Tuning an antibody against an OmpR/PhoB-type domain-containing protein

The surface our antibody covers is a patchwork of helices and loops, with acidic side chains, hydrophobic patches and exposed backbone. It belongs to an OmpR/PhoB-type domain-containing protein from the Rhizobium/Agrobacterium group. Every structure and outcome here is computed, and none is measured.

Here is the target: MKKSITPAPVFLKFTGYMIQDFEMFESLDGVLLLGLYHLTKKERNELNTFLASLLRSDISDRLIGDLWNTSNAEFGAEGKGIRWLLNRTVELIEGDDGTDGYYLRRS

And here is the starting antibody Fv: VH: QVQLEQSGAEVKKPGSSVKVSCKASGPTSSKITLSWVRQAPGQGLEWMGRIMVNNGNTNYAQKFQGRVTFTADKSTATSYMELRSLKSEDTAVYYCARRDSSISGSSSDVWGLGTTVTVSS VL: DIVMTQSPLSLPVIPGEPASISCRSSQSLQVILGNVLFDWYLQKPGQSPQLLIYLVSKRFSGVPDRFSGSGSGTDFTLTISRVEAEDVGVYYCLQKTLESYLTFGGGTKLEIK

Predicted complex (target, then binder):
């Protein structure tokens, strides 16, 4: 029997900011922070709970890839790349790096 | 190399509907965002909206909101655009287009050859 | 709604000479860490459109370096340093919002004198 992961609603909201032009950022941290900044503190906590629980499990790269492929993200990667992104997202939430809406300023 | 194959030309009467198909062939992609763009004779490109094929999420340009529906069938790799309540000004070539982006790979930008829809009384 | 206005509408050129195409938005476009979601497309006669430039100034894969893009705010420019016969067609600018709403410019027809 194939397993599948039901995404939390906040994960769908977060991935809506994973835009296909992500290379405009110096690193993928930039696009992750774009998404995190559009979340409330409560939503960031909900996202962290979902991701941390998922990543602690023995979830395969294939299932992580499937989760991402059904999300609102506009770019893709192999499951290892997605695992890295999700771990980095958790690190950014838990690290409280102080970044705020700077990258959304209009020209 | 991905290719987008569109359905054949259509001649329609005012007030009817048209449904144009767009089938992807070639290497599979992990994420698919498909835009629909039309071009009336002698005119420029007009974005109609987009669909995220993997989850069915749609954005429609305001001009078409309420008149257009995008759908997708992942099992056949085919997407559809239905435009209702046709008028003569809907006469155009209708394109499907997608741009694939990957963290670890190259990006692509692929357009169908277009489907001519003629609305005449 | 954002309106993208291109000029000129028609641009006759002599092969080997430079060409410049302007695109103006009705309002300042979103800036994301100093970047704007703004593209240039070319539609050659009888063909589907093809991407030339994305993120204002980045050449898409396979696009010759004679094509360059620049601009900010409301004013954007596509420059061809030395026009070749194969560059004939209609050029469109395109903007994209974070919500994935797109708007094309009206087009600029480049043609040989």
């Amino acid at each position: 029997m194939k397993k599948s992961i039901t995404p939390a609603p906040v994960f769908l909201k977060f991935t809506g900011y994973m835009i296909q032009d992500f290379e405009m950022f110096e690193s993928l941290d930039g696009v992750l922070l774009l998404g995190l900044y559009h979340l409330t503190k409560k939503e960031r906590n909900e996202l962290n709970t979902f991701l941390a629980s998922l990543l602690r499990s023995d979830i395969s790269d294939r299932l992580i890839g499937d989760l991402w492929n059904t999300s609102n993200a506009e770019f893709g990667a192999e499951g290892k790349g997605i695992r890295w992104l999700l771990n980095r997202t958790v690190e950014l939430i838990e690290g409280d790096d102080g970044t705020d809406g700077y990258y959304l300023r209009r020209s | 190399q991905v290719q987008l194959e569109q359905s054949g030309a259509e001649v329609k009467k005012p007030g009817s509907s048209v449904k144009v198909s767009c089938k992807a062939s070639g290497p599979t992609s992990s994420k698919i965002t498909l835009s629909w763009v039309r071009q009336a004779p002698g005119q420029g490109l007009e974005w109609m909206g987009r669909i995220m094929v993997n989850n069915g999420n749609t954005n429609y340009a305001q001009k078409f909101q309420g008149r257009v529906t995008f759908t997708a069938d992942k099992s056949t790799a085919t997407s559809y655009m239905e435009l209702r309540s046709l008028k003569s000004e809907d006469t155009a070539v209708y394109y499907c287009a997608r741009r694939d982006s990957s963290i670890s790979g190259s990006s692509s930008d692929v357009w169908g050859l277009g489907t001519t829809v003629t609305v005449s009384s | 709604d954002i309106v993208m206005t291109q000029s000129p509408l028609s641009l006759p050129v002599i092969p080997g000479e430079p060409a410049s195409i302007s695109c103006r938005s009705s309002q300042s476009l979103q800036v994301i860490l100093g970047n704007v979601l703004f593209d240039w497309y070319l539609q050659k006669p009888g063909q589907s459109p093809q991407l030339l430039i994305y993120l204002v100034s980045k050449r898409f894969s396979g696009v010759p370096d004679r094509f360059s893009g620049s601009g900010s705010g409301t004013d954007f420019t596509l420059t061809i340093s030395r026009v070749e016969a194969e560059d004939v067609g209609v050029y469109y600018c395109l903007q994209k919002t974070l919500e994935s709403y797109l708007t094309f410019g009206g087009g600029t027809k480049l043609e040989i004198k």

Antibody residues carry HC or LC, for heavy or light chain, and unprefixed residues belong to the target. Numbering runs sequentially along each chain, rather than by an antibody scheme. Each step modifies the best design so far, which we call the template.

1. Relative to the template, HC S101->T makes the predicted interaction neither stronger nor weaker. This CDR-H3 serine rests against Q20 and hydrogen-bonds to the backbone of Q20 and G76. Threonine packs against F22 instead, apparently an even trade, and the template keeps serine.

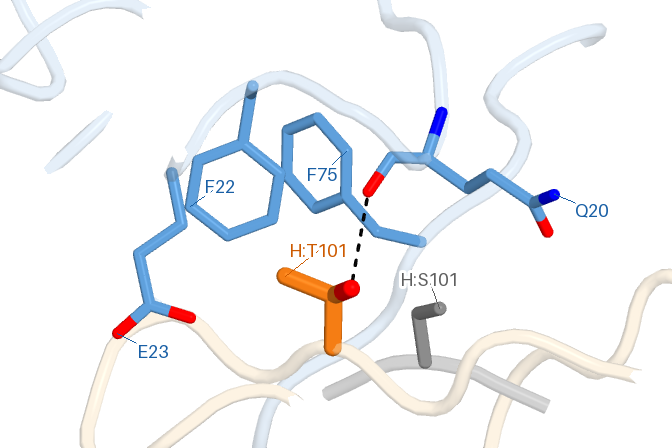
HC S101->T is shown near Q20 and F22, with the old side chain gray, the new one orange and target residues blue. These views use one predicted model apiece and draw its polar contacts as dashes; the discussion ignores those that don't recur across predictions.

2. After LC Y54->E, the antibody likely binds as before. The framework tyrosine contacts and hydrogen-bonds to E23, whereas glutamate brings a negative charge close to D21. A new salt bridge from LC K58 to E23 may compensate. We leave the change behind.

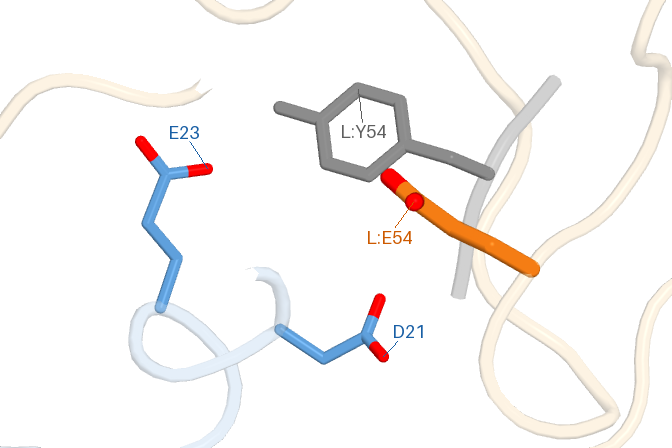
LC Y54->E is shown with D21 and E23.

3. LC S100->D is predicted to leave binding unchanged. In CDR-L3, a hydrogen bond to E74 gives way to neighboring negative charges. That sounds costly, so the contacts don't explain the tie. Serine stays.

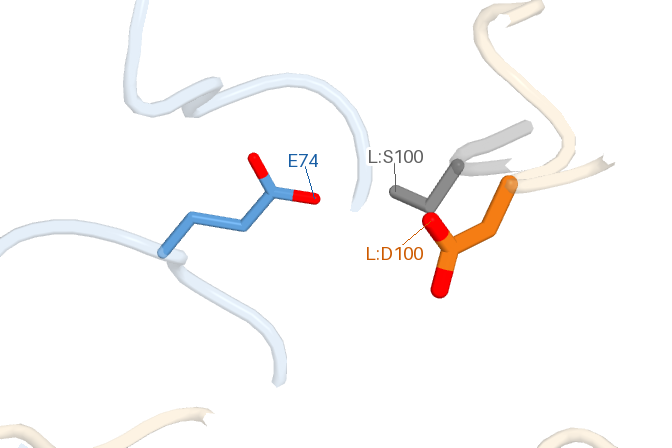
LC S100->D appears beside E74.

4. The LC K58->R variant's computed affinity is about the same as the template's. The CDR-L2 lysine only grazes E23, while arginine hydrogen-bonds to its backbone. That bond seems to add little, and we keep lysine.

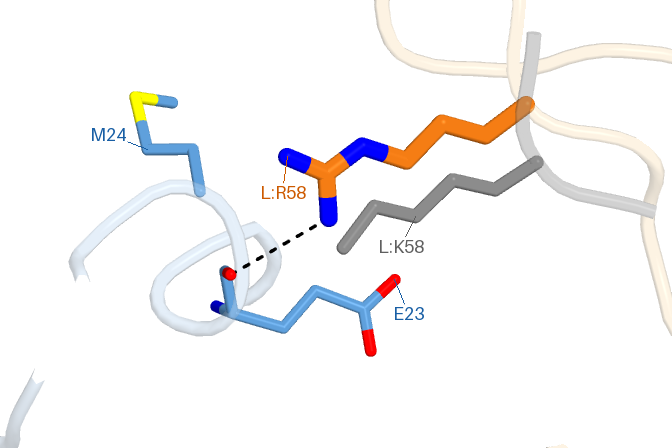
LC K58->R is shown with E23 and M24.

5. Applied to the template, LC S28->I is predicted to be neutral for binding. Neither side chain makes lasting contact with the target from this CDR-L1 position, which is probably why. The template stands.

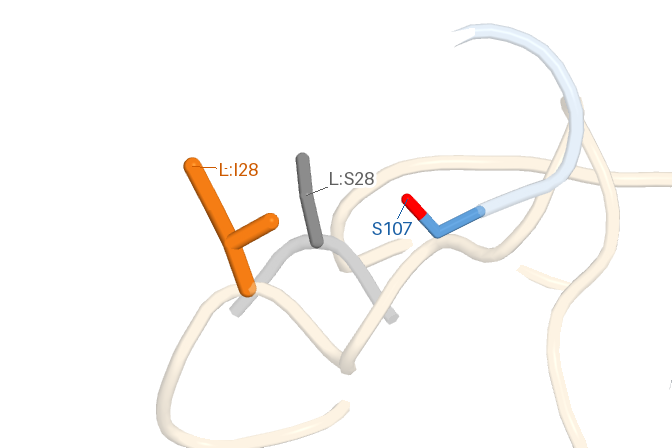
LC S28->I is drawn with S107.

6. Modelling HC R99->T suggests far poorer binding. This CDR-H3 arginine lies against Q20 and forms a salt bridge with D21. With threonine, the antibody cannot be placed reliably on the target, so there are no new contacts to read. Arginine plausibly anchors this template, and it stays.

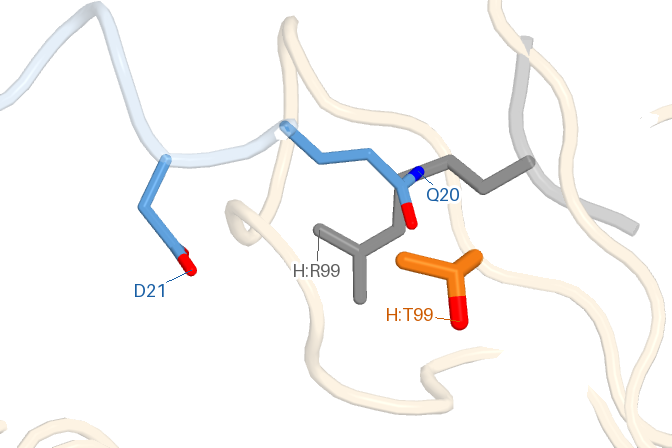
HC R99->T is shown with Q20 and D21.

7. HC T33->I makes the predicted interaction stronger. The CDR-H1 threonine hardly reaches E74, but the larger isoleucine packs against it, and HC R50 gains a salt bridge to the same glutamate. These gains seem to outweigh the loss of HC K31's contact with G76 and HC N55's hydrogen bond to N72. This becomes the template.

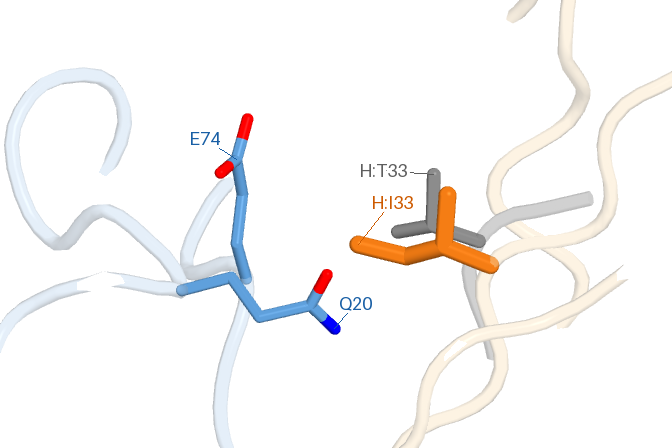
HC T33->I appears with Q20 and E74.

8. After LC N35->S, the antibody is expected to bind as before. Either side chain sits against M24 from CDR-L1, so the smaller one seems to do the same job. We keep asparagine.

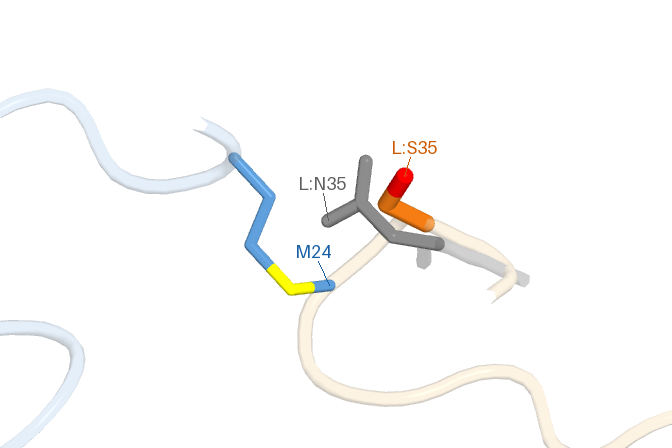
LC N35->S is shown beside M24.

9. Together, HC S30->G and LC K96->R are predicted to give a poorer binder. In CDR-H1, glycine loses serine's hydrogen bond to the A77 backbone. In CDR-L3, lysine pairs with D21 and E74, but arginine pairs only with D21. HC R50's salt bridge to E74 and HC R99's backbone hydrogen bond to Q20 also go. Either change could be responsible, and neither is kept.

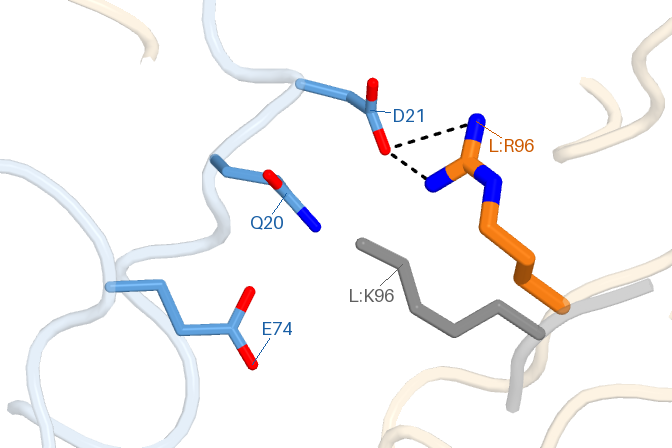
LC K96->R is shown with Q20, D21 and E74.

10. The HC N54->R variant's modelled affinity is lower than the template's. The CDR-H2 asparagine touches N69 and hydrogen-bonds to its backbone. Arginine keeps the contact but loses the bond, suggesting that a short amide suits the spacing better. Asparagine stays.

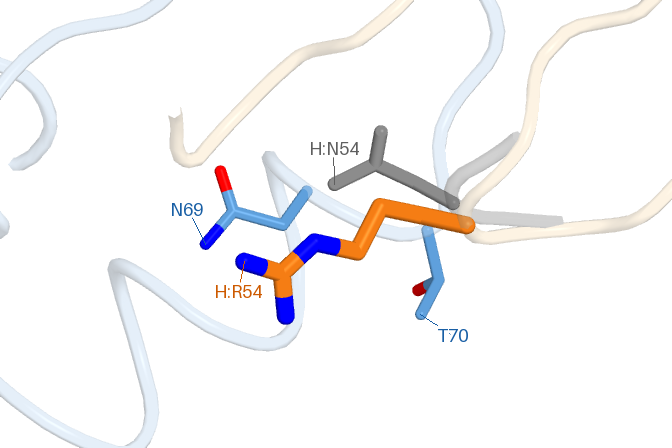
HC N54->R appears with N69 and T70.

11. Applied together, HC M52->I and LC L33->R are predicted to favor binding. In CDR-H2, isoleucine meets N72 as methionine does. In CDR-L1, leucine touches F25, L34 and S107, while arginine lies against F25 and R106 and makes a backbone hydrogen bond to R106, despite their like charges. Elsewhere, HC N55 regains its bond to N72 and LC L98 reaches L34, although HC R50 loses its E74 salt bridge, HC S101 stops packing against Q20, and acidic LC D39 comes close to D21. We cannot divide the credit, and both changes enter the template.

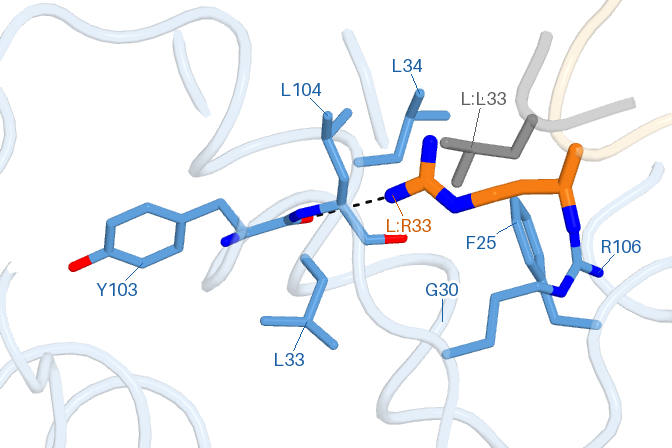
LC L33->R is shown with F25, L34, L104 and R106.

12. Modelling LC Y54->R suggests better binding. Where tyrosine engages only E23, arginine forms salt bridges with D21 and E23 and hydrogen-bonds to the Q20 backbone. HC R99 gives up its own bridge to D21, and LC I32 shifts from M24 to L104. A long, positive side chain appears to suit this acidic patch, and we carry it forward.

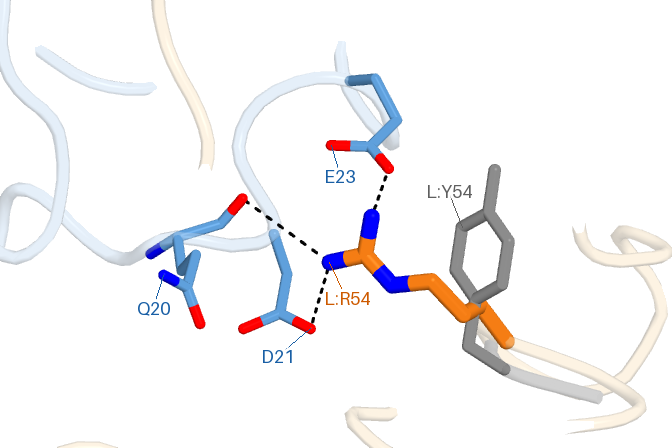
LC Y54->R appears with Q20, D21 and E23.

13. Relative to the template, LC I32->F leaves the predicted interaction about as strong. From CDR-L1, isoleucine already covers F25, L34 and L104. The ring extends this to the target's L33 and Y37, while LC L98 loses touch with Y17. Extra bulk apparently brings no net gain, so isoleucine stays.

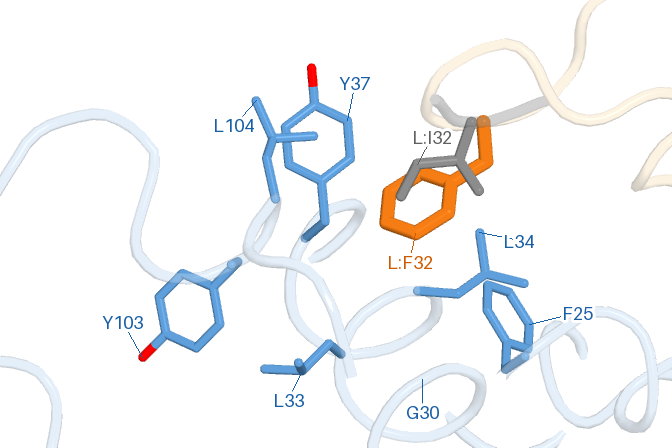
LC I32->F is shown with the target's F25, L33, L34, Y37 and L104.

14. After LC L37->F, the antibody is expected to bind more loosely. Both side chains contact I19, D21 and M24 from CDR-L1, so the direct contacts offer no explanation. The ring may displace its neighbors, since LC I32 moves from L104 to M24. We keep leucine.

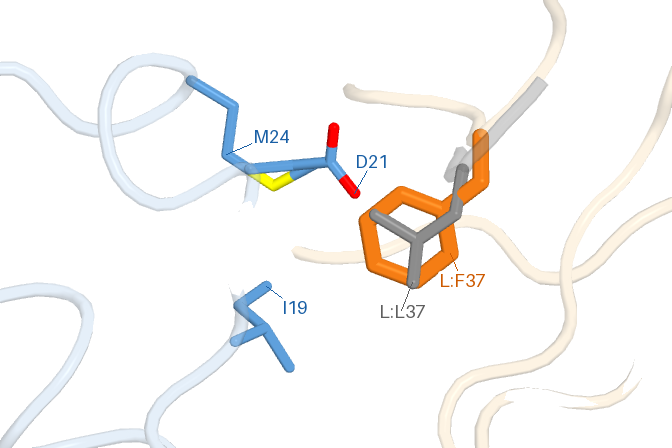
LC L37->F is drawn with I19, D21 and M24.

15. Against the template, LC R54->Q is predicted to give a poorer binder. Glutamine merely brushes D21, losing arginine's salt bridges to D21 and E23 and its bond to the Q20 backbone. This suggests that arginine's advantage comes from charge and reach, and it remains in place.

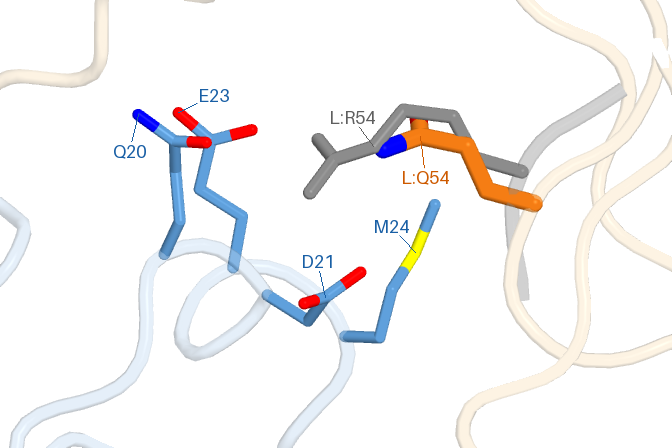
LC R54->Q is shown with Q20, D21 and E23.

16. The HC I103->D variant's computed affinity is lower. This CDR-H3 isoleucine nestles among F22, L28, F75 and A77, while aspartate touches only A77. A carboxylate is costly to pull out of water, and this hydrophobic pocket probably offers little in return. Isoleucine stays.

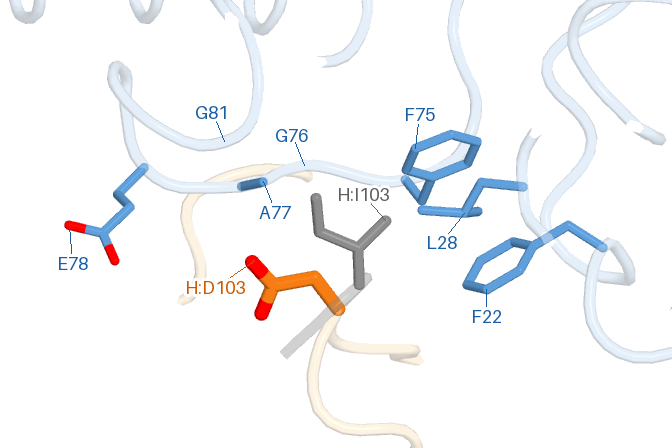
HC I103->D appears with F22, L28, F75 and A77.

17. Applied to the template, HC N55->K is predicted to disfavor binding strongly. The CDR-H2 asparagine hydrogen-bonds to N72 and to the backbone of T70 and S71. Lysine holds on to T70 alone, and neighboring HC N54 loses its grip on N69. The longer side chain seems to disrupt a closely fitted polar network, so we keep asparagine.

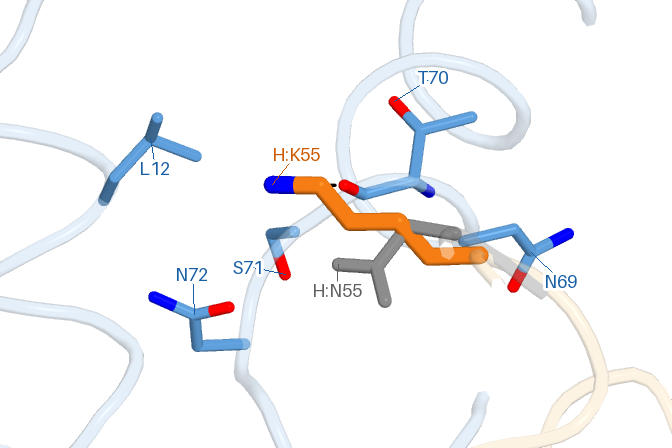
HC N55->K is shown with N69, T70, S71 and N72.

The best design overall is the template from step 12, carrying HC T33->I, HC M52->I, LC L33->R and LC Y54->R. It is predicted to bind far better than the start, and its interface is modelled with confidence.

Here is its sequence: VH: QVQLEQSGAEVKKPGSSVKVSCKASGPTSSKIILSWVRQAPGQGLEWMGRIIVNNGNTNYAQKFQGRVTFTADKSTATSYMELRSLKSEDTAVYYCARRDSSISGSSSDVWGLGTTVTVSS VL: DIVMTQSPLSLPVIPGEPASISCRSSQSLQVIRGNVLFDWYLQKPGQSPQLLIRLVSKRFSGVPDRFSGSGSGTDFTLTISRVEAEDVGVYYCLQKTLESYLTFGGGTKLEIK

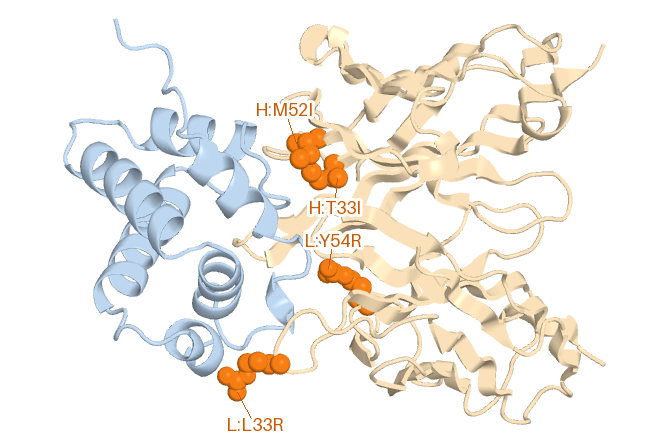
The whole final complex shows the target in pale blue and the antibody in pale orange, with side chains that differ from the start as orange spheres.

So what does this target want? At its acidic residues, the predictions favor well-placed positive charge: LC R54 facing D21 and E23, and LC K96 between D21 and E74. They also favor keeping HC R99 against Q20, though its replacement is tested only while it still pairs with D21.

For packing, they favor aliphatic side chains: HC I103 in the pocket of F22, L28 and F75, HC I33 against E74, and LC L37 against I19 and M24. HC I52 beside N72 and LC R33, which ends up bonding to the backbone of L104 and R105, are supported only as a pair. Along N69 to N72, the preference is for short amides, HC N54 and HC N55, that can hydrogen-bond to the backbone.

The predictions argue against long, positive side chains at those asparagines, an acid in the hydrophobic pocket, phenylalanine in place of LC L37, and the combination of HC S30->G with LC K96->R.